Target, a carrier domain-containing protein from the Microgenomates group (possibly just one domain of it): MDQTAQSIYKRIAEIVSEVTGSELSDVTPSADLHEDLGMSEIEIAMLVSHIEDEFEILLPKREVKRMMNVFEPVRVANLVELVLEEV

Starting binder, a nanobody: QVQLVETGGGLVQAGGSLRLSCAASGNTISNYFMGWYRQAPGKQRELVAAISSSGETKYADSVQGRFTISRDNAKNAVYLQMNSLTPEDTAVYFCNAFNFDDDNTDTIERYWGQGTQVTVSS

This is the structural model for those sequences.
């Protein structure tokens, strides 16, 4: 993971930890938002809002809907890649 | 377009209470996720509380049990009741609205208010 991706991952992990109450060490790049972190719809909405404000970006609606879909795996690393594409 | 205006900020003694209001105009907010953020001088803006369109709520750990977010769709407004305030709650508080269910746009609708200052003196 390059320095920019690592920086984004660090901030995303901190935001996820704040939103969910999870230990920061549990928010690994491979952690699934639903199965591993147990994020609810409101928690994902909070995460998206924080990311868009922090990184001054607009996440595509399709990707946010994908994050809300409990049947679609979404890992922290996938979110890092999504943010990298938008910055 | 949605416009958000925060009111209710001010100076309050530690241990006191304050109620923030966020009035929305331009569209109804009943289908929006609403939230309150705050930003203290020299710090990043942080999420304080959020409420979904269905009424589910979530709070930052630092305010859990002291703050209550609520919505009144008839008045097109969202509120933040803040109790047991400490100087660490001093910040500009921002209202946020977002909606991802609108089929008329490719991006999420997201709006911010201009903020209201809350100052808690010891």

The site is a largely helical face of the target, where nonpolar Ile42, Ala45, Met46, Val64 and Met68 lie among charged residues such as Glu43, Glu52, Asp53 and Lys61. Next to them runs a loop containing Leu58, Leu59 and Pro60. The nanobody meets this face with its three CDR loops and part of its framework, and its residues are numbered sequentially rather than by an antibody scheme. All structures here are modeled, so every effect on binding is a prediction, not a measurement.

## Trial 1: position 50

What does p.Ala50Val do in CDR2, where the binder's alanine rests against target Ile42 and Met46? Predicted binding is essentially unchanged, and the starting design stays. Valine touches the same residues, while binder Leu47 picks up target His50. There seems to be room for a little more bulk here, but no reward for it.

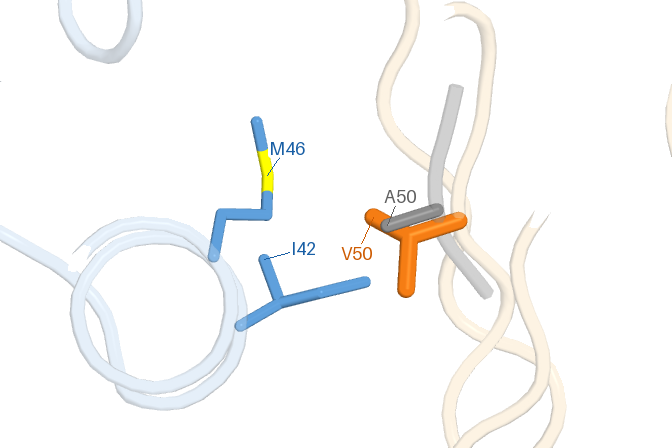
The p.Ala50Val substitution beside Ile42 and Met46, with the old side chain gray, the new one orange and target residues blue. The close-ups each come from a single predicted structure, whose polar contacts are dashed; the text follows the consensus of the predictions, so the two can differ.

## Trial 2: position 100

Binder Phe100, in CDR3, packs against target Met68. How does p.Phe100Asp fare? Predicted affinity is lower, and the substitution is dropped. The variant has no reliably modeled pose, so its contacts are unknown. A plausible reason is that aspartate puts a water-loving charge against a nonpolar surface.

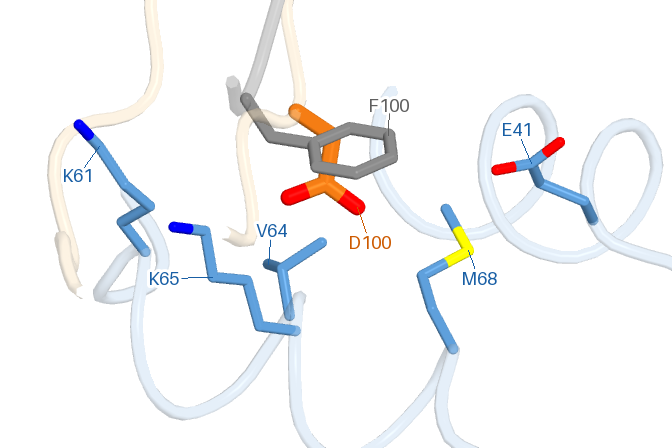
The p.Phe100Asp variant laid onto the earlier design's pose, near target Lys61, Val64, Lys65 and Met68.

## Trial 3: positions 107 and 110

In CDR3, Thr107 only grazes target Lys61, while Arg110 forms a salt bridge with target Glu52. What comes of p.Thr107Val/p.Arg110Ser? Predicted binding is improved, and the pair is carried forward.

Val107 packs against target Leu58 and Leu59, while Ser110 makes only faint contact with Ser49 and Glu52. Binder Tyr37 also moves its hydrogen bond from target Ser49 to the backbone of Met46. New nonpolar packing may outweigh the lost salt bridge, but neither substitution can be credited alone.

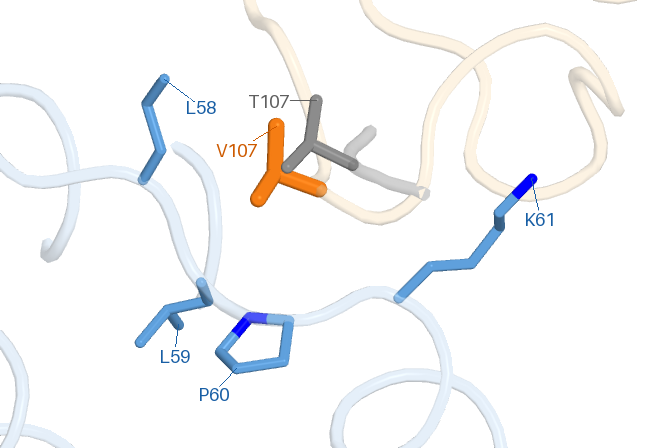
The p.Thr107Val substitution next to target Leu58, Leu59, Pro60 and Lys61.

## Trial 4: position 108

Binder Ile108 makes a backbone-to-backbone hydrogen bond with target Leu59 and leans on Lys61 and Val64. Does p.Ile108Val make a difference? It is predicted to strengthen binding and joins the best design so far.

Valine keeps those contacts, and others appear: binder Phe100 with target Lys65, Glu109 with Leu58, and Ser110 with Ser49. The shorter side chain may let CDR3 settle more closely.

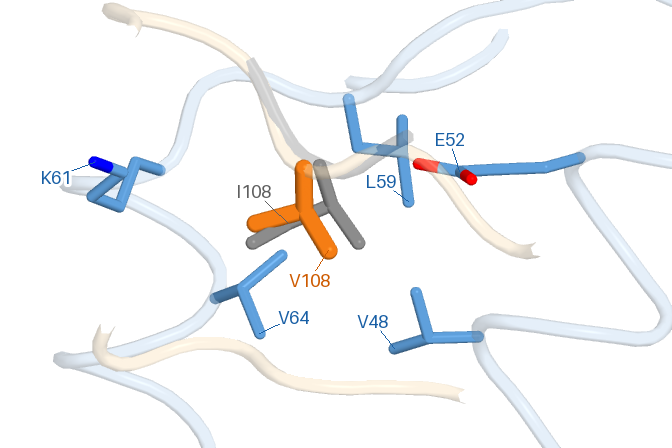
The p.Ile108Val substitution among target Val48, Glu52, Leu59, Lys61 and Val64.

## Trial 5: positions 56 and 110

What happens with p.Glu56Asp/p.Ser110Tyr? Glu56 in CDR2 just brushes target Ile42, whereas Ser110 sits against target Ser49 and hydrogen-bonds to Glu52. Predicted affinity is much lower, and the pair is discarded. No dependable pose emerges. Tyrosine could be too large for the serine's place, but this trial cannot separate that from the effect of shortening residue 56.

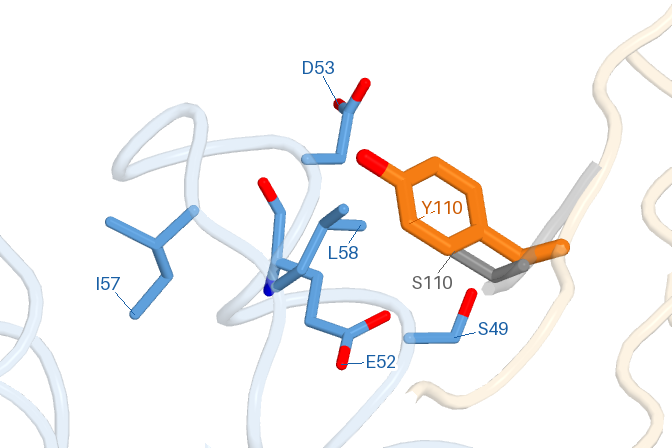
The p.Ser110Tyr substitution near target Ser49, Glu52, Asp53 and Leu58.

## Trial 6: positions 33 and 107

Phe33 in CDR1 lies against target Glu41, Ile42 and Ala45, and Val107 against target Leu58 and Leu59. How does the interface take p.Phe33Trp/p.Val107Met? The pair is computed to be unfavorable and is not kept.

Tryptophan has the same partners as phenylalanine, and methionine additionally reaches target Pro60, while binder Glu109 loses Leu58. Either larger side chain might disturb the fit, though the contacts do not show which.

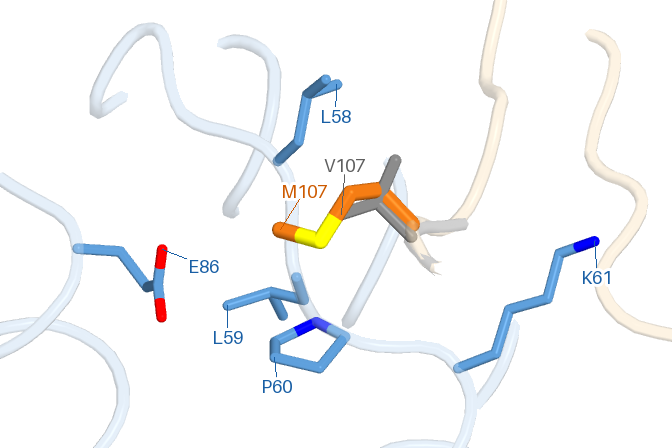
The p.Val107Met substitution beside target Leu58, Leu59 and Pro60.

## Trial 7: position 56

Binder Glu56 has only slight contact with target Ile42. What does reversing its charge with p.Glu56Lys do? Predicted binding is sharply reduced, so glutamate stays. The variant cannot be placed on the target with confidence, and so faint an original contact does not explain so large an effect.

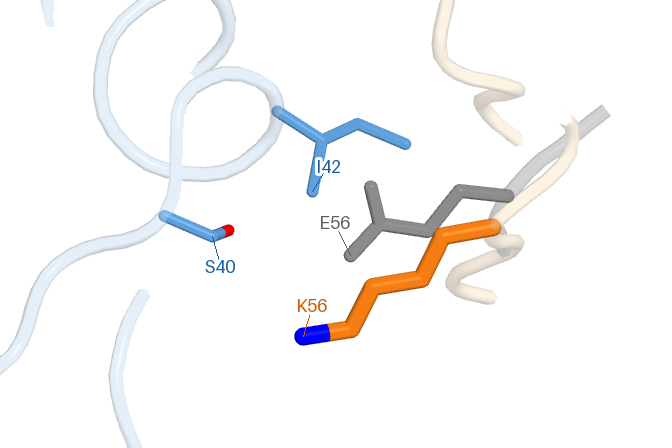
The p.Glu56Lys substitution near target Ser40 and Ile42.

## Trial 8: position 98

The ring of Phe98, in CDR3, touches target Ala45, Val48 and Met68. Where does p.Phe98Ile leave the design? It ranks higher and becomes the best design so far.

Isoleucine packs against target Val48 and Ser49, and binder Phe100 moves onto Ala45 while letting go of Lys65. A compact, branched side chain probably fits this stretch of helix better than a flat ring.

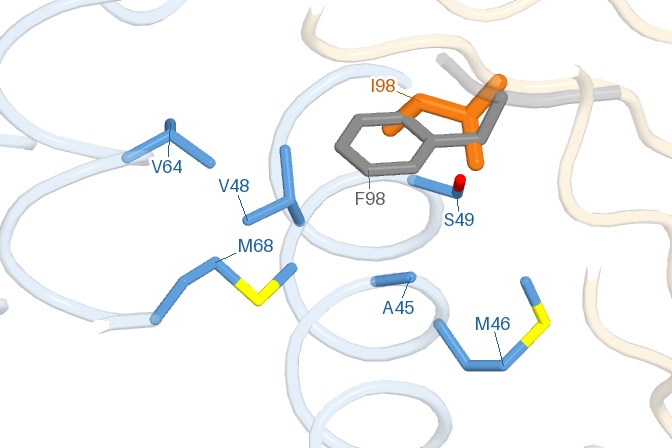
The p.Phe98Ile substitution facing target Ala45, Val48, Ser49 and Met68.

## Trial 9: position 109

Does p.Glu109Lys matter, given that this CDR3 glutamate skims target Glu52 and Leu58? Predicted affinity is about the same, and the substitution is left behind. Lysine lies against Leu58 but forms no salt bridge with Glu52, and binder Ile98 loses target Ser49. Charge appears to count for little here.

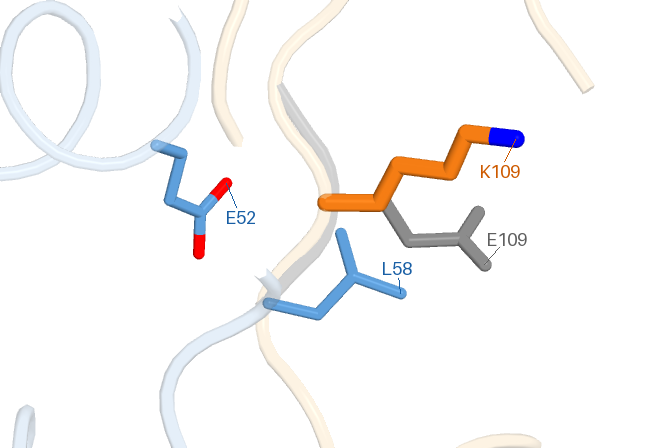
The p.Glu109Lys substitution beside target Glu52 and Leu58.

## Trial 10: position 57

Thr57 in CDR2 is only just in reach of target Ile42. What is the effect of p.Thr57Val? Predicted binding is effectively unchanged, so threonine remains. Valine is no more engaged with Ile42, which suggests that swapping a hydroxyl for a methyl achieves little where almost no surface is shared.

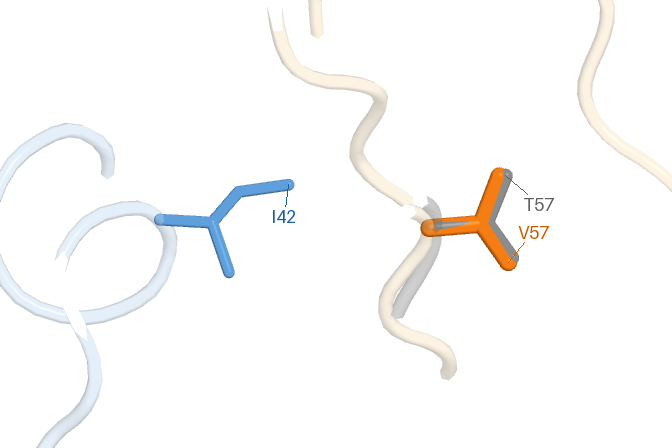
The p.Thr57Val substitution near target Ile42.

## Trial 11: position 58

Lys58 in CDR2 forms a salt bridge with target Glu43, hydrogen-bonds to the backbone of Val19, and packs against Ile42 and Glu43. What follows from p.Lys58Ile? Predicted affinity is higher, and isoleucine is carried forward.

The packing on Ile42 and Glu43 survives, while the polar links disappear. A lysine must shed water to make such links, and they may not have repaid that cost. Isoleucine covers the same residues without it.

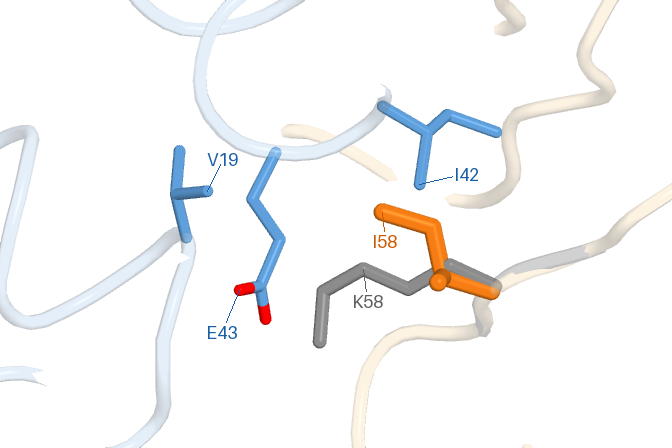
The p.Lys58Ile substitution beside target Val19, Ile42 and Glu43.

## Trial 12: positions 96 and 108

In CDR3, Asn96 hydrogen-bonds to target Ser49, and Val108 pairs its backbone with target Leu59 while touching Lys61 and Val64. How does p.Asn96Arg/p.Val108Tyr compare? It is predicted to weaken binding greatly and is set aside.

Arg96 forms a salt bridge with target Asp53, but binder Arg45 loses its own bridge to that residue. Tyr108 packs against target Val48, Glu52 and Val64 and hydrogen-bonds to Glu52, yet the backbone bond to Leu59 is gone. Binder Tyr37 also parts from target Met46. Together, the larger residues seem to displace established contacts, with the share of each unknown.

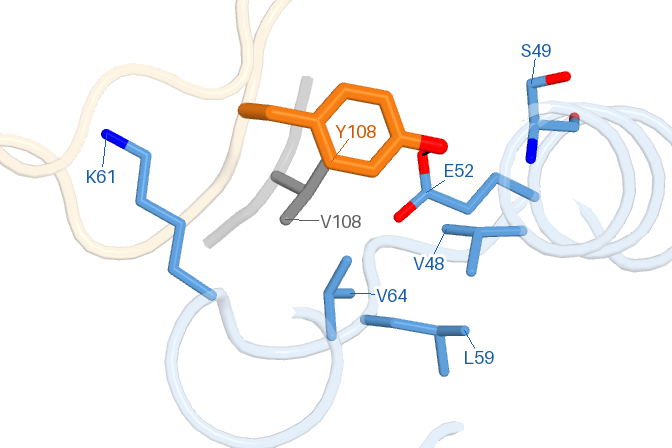
The p.Val108Tyr substitution among target Val48, Glu52, Leu59 and Val64.

## Trial 13: position 100

Binder Phe100 now rests on target Ala45, Val64 and Met68. What does p.Phe100Ile bring? The substitution is computed to be favorable and enters the best design so far.

Isoleucine packs against target Val64, Lys65 and Met68, and framework Glu46 comes to rest on target Glu18. Taken with the aspartate result, this suggests that the position needs a nonpolar side chain, with a branched one fitting better than a ring.

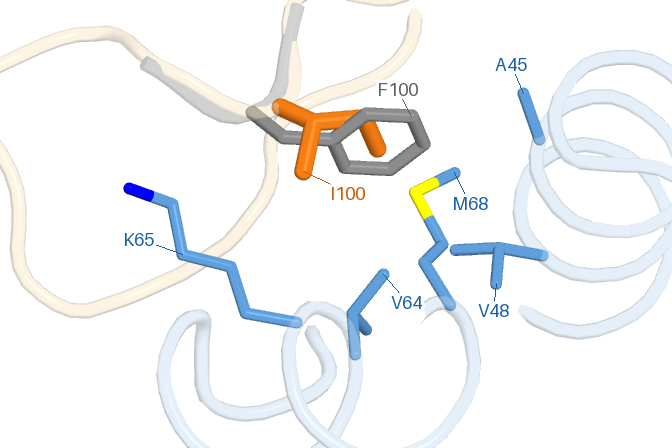
The p.Phe100Ile substitution facing target Ala45, Val64, Lys65 and Met68.

## Trial 14: position 110

What does p.Ser110Tyr do alone, replacing a serine that touches target Ser49 and hydrogen-bonds to Glu52? The variant ranks far lower, and serine stays.

Tyrosine spreads across target Ser49, Glu52, Asp53 and Leu58, but the hydrogen bond is lost and binder Trp112 comes off Ser49. The ring probably crowds this spot. It may also account for trial 5, which leaves the effect of p.Glu56Asp unresolved.

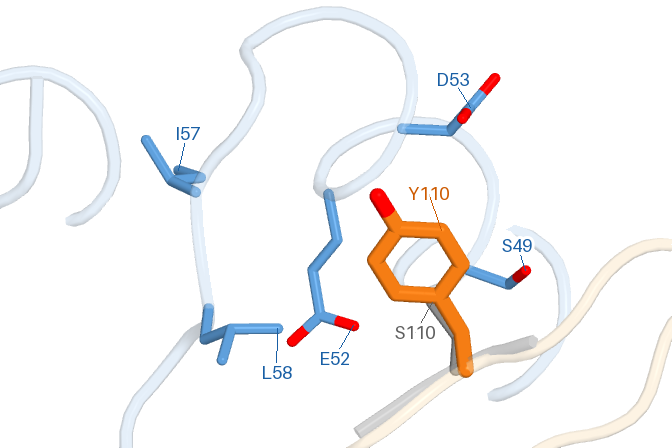
The p.Ser110Tyr substitution against target Ser49, Glu52, Asp53 and Leu58.

## Trial 15: position 51

Ile51 in CDR2 makes no consistent contact with the target. Does p.Ile51Gln change anything? The design ranks about level with the best so far, which keeps its isoleucine. Glutamine only brushes target Ile42, so the position appears to contribute little to the interface directly.

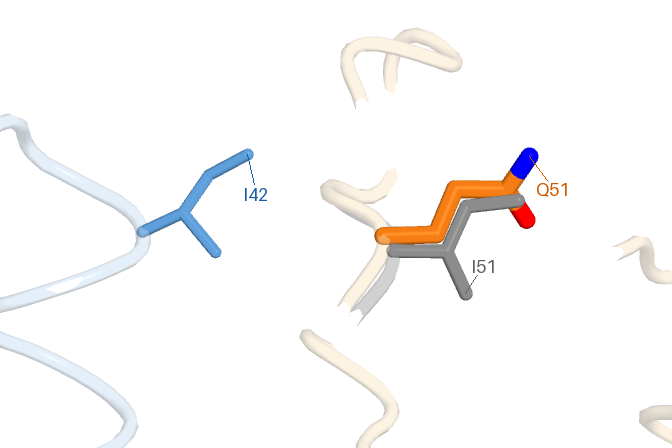
The p.Ile51Gln substitution near target Ile42.

## Trial 16: position 33

Binder Phe33 still covers target Glu41, Ile42 and Ala45. How does p.Phe33Trp do by itself? Predicted binding is reduced, and phenylalanine is retained.

Tryptophan extends to target Met68, but binder Ile100 trades Val64 for Ala45 and binder Asp101 loses its salt bridge with Lys65. Binder Glu56 also ends up near the like-charged target Glu41. The bigger ring seems to gain its reach by unsettling neighboring loops.

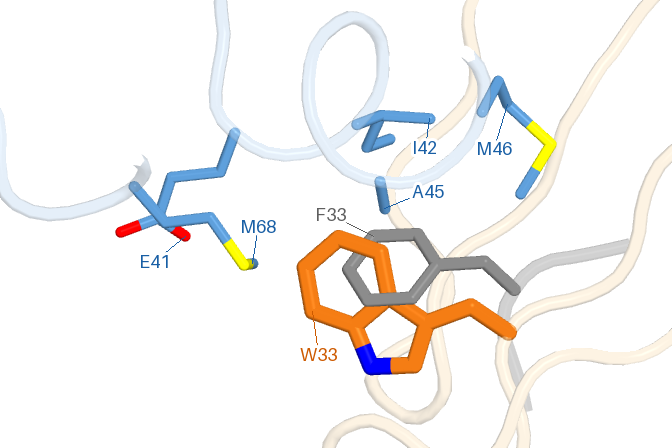
The p.Phe33Trp substitution beside target Glu41, Ile42, Ala45 and Met68.

## Trial 17: position 57

What about p.Thr57Arg, at the binder threonine that grazes target Ile42? Predicted affinity hardly moves, and the substitution is not adopted. Arginine's contact with Ile42 is just as marginal. With threonine, valine and arginine all ranking alike, this side chain is probably peripheral to the interface.

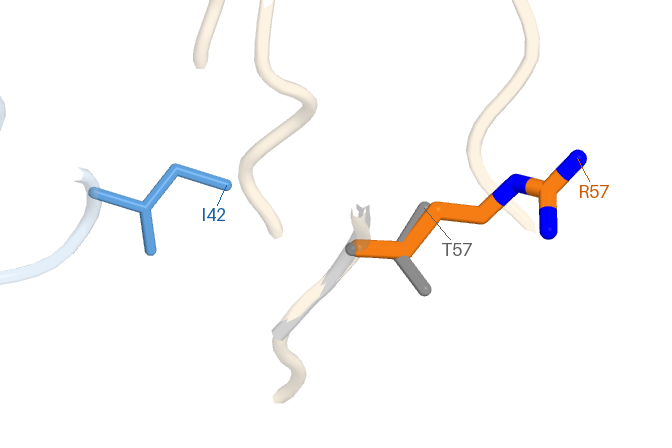
The p.Thr57Arg substitution near target Ile42.

## Trial 18: position 98

Binder Ile98 sits against target Ala45, Val48 and Ser49. Now that position 100 also holds isoleucine, what does the reversion p.Ile98Phe do? It is predicted to weaken binding, so Ile98 stays.

The ring regains target Met68 and gives up Ser49, while binder Gln44 picks up target Arg11 and Ile100 picks up Lys61. This agrees with trial 8: the branched shape seems to suit the helix whichever of the two neighbors occupies position 100.

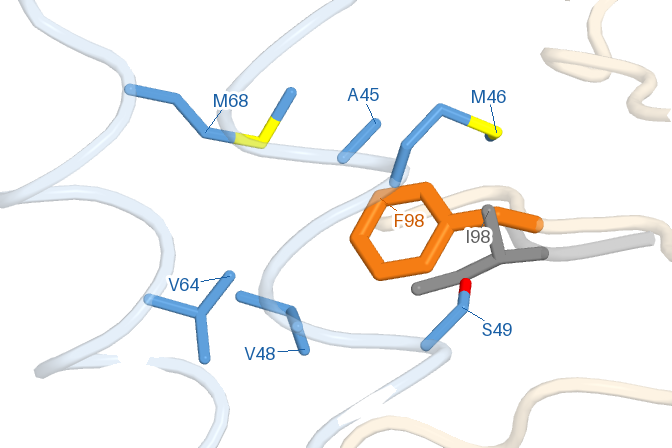
The p.Ile98Phe substitution facing target Ala45, Val48, Ser49 and Met68.

## Trial 19: position 103

Asp103 in CDR3 lightly touches target Lys61. What happens when p.Asp103Asn removes its charge? Predicted binding is unchanged or nearly so, and aspartate stays. Asparagine touches Lys61 just as lightly, suggesting that the opposite charges were too loosely paired to matter much.

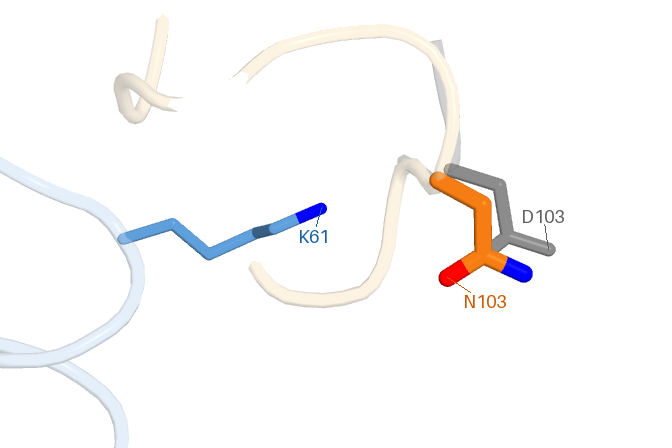
The p.Asp103Asn substitution near target Lys61.

## The resulting design

The best design overall comes from trial 13 and carries p.Lys58Ile/p.Phe98Ile/p.Phe100Ile/p.Thr107Val/p.Ile108Val/p.Arg110Ser. Its predicted affinity is far higher than that of the starting nanobody, and its interface is modeled with confidence.

Its sequence is: QVQLVETGGGLVQAGGSLRLSCAASGNTISNYFMGWYRQAPGKQRELVAAISSSGETIYADSVQGRFTISRDNAKNAVYLQMNSLTPEDTAVYFCNAINIDDDNTDVVESYWGQGTQVTVSS

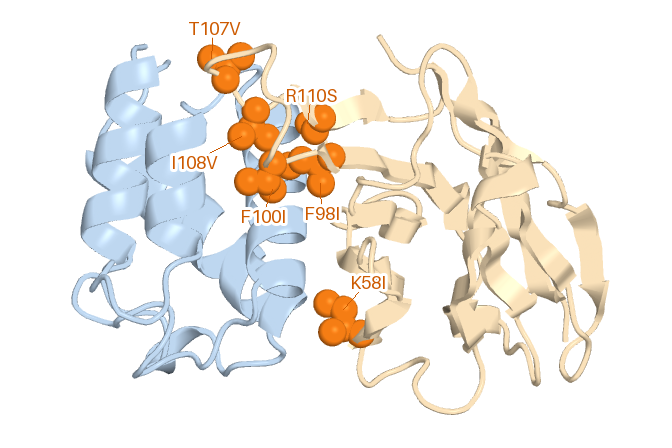
The whole final complex, with the target pale blue, the binder pale orange and the side chains that differ from the start as orange spheres.

## What this target wants

The predictions favor compact, branched, nonpolar side chains on the binder. Ile58 covers target Ile42 and Glu43, Ile98 covers Ala45, Val48 and Ser49, and Ile100 covers Val64, Lys65 and Met68. Val108 fits against target Lys61 and Val64. Val107 on the target's loop leucines and a small, polar Ser110 beside Glu52 are also favored, although they arrived together.

Around these, the modeled interface keeps binder Phe33 on target Glu41, Ile42 and Ala45, along with CDR3 backbone hydrogen bonds to Leu59 and Lys61. The framework contributes too, with Tyr37 and Leu47 on target Met46, and Arg45 and Trp112 at Asp53.

The predictions argue against tryptophan at binder position 33, phenylalanine at 98, aspartate at 100, tyrosine at 110, and Arg96 combined with Tyr108. They also disfavor lysine at 56, for reasons the contacts leave unclear. The substitutions tried at 50, 51, 57, 103 and 109 make little difference. On this face, the models tend to favor a close nonpolar fit that preserves the backbone pairing over extra bulk or a salt bridge for its own sake.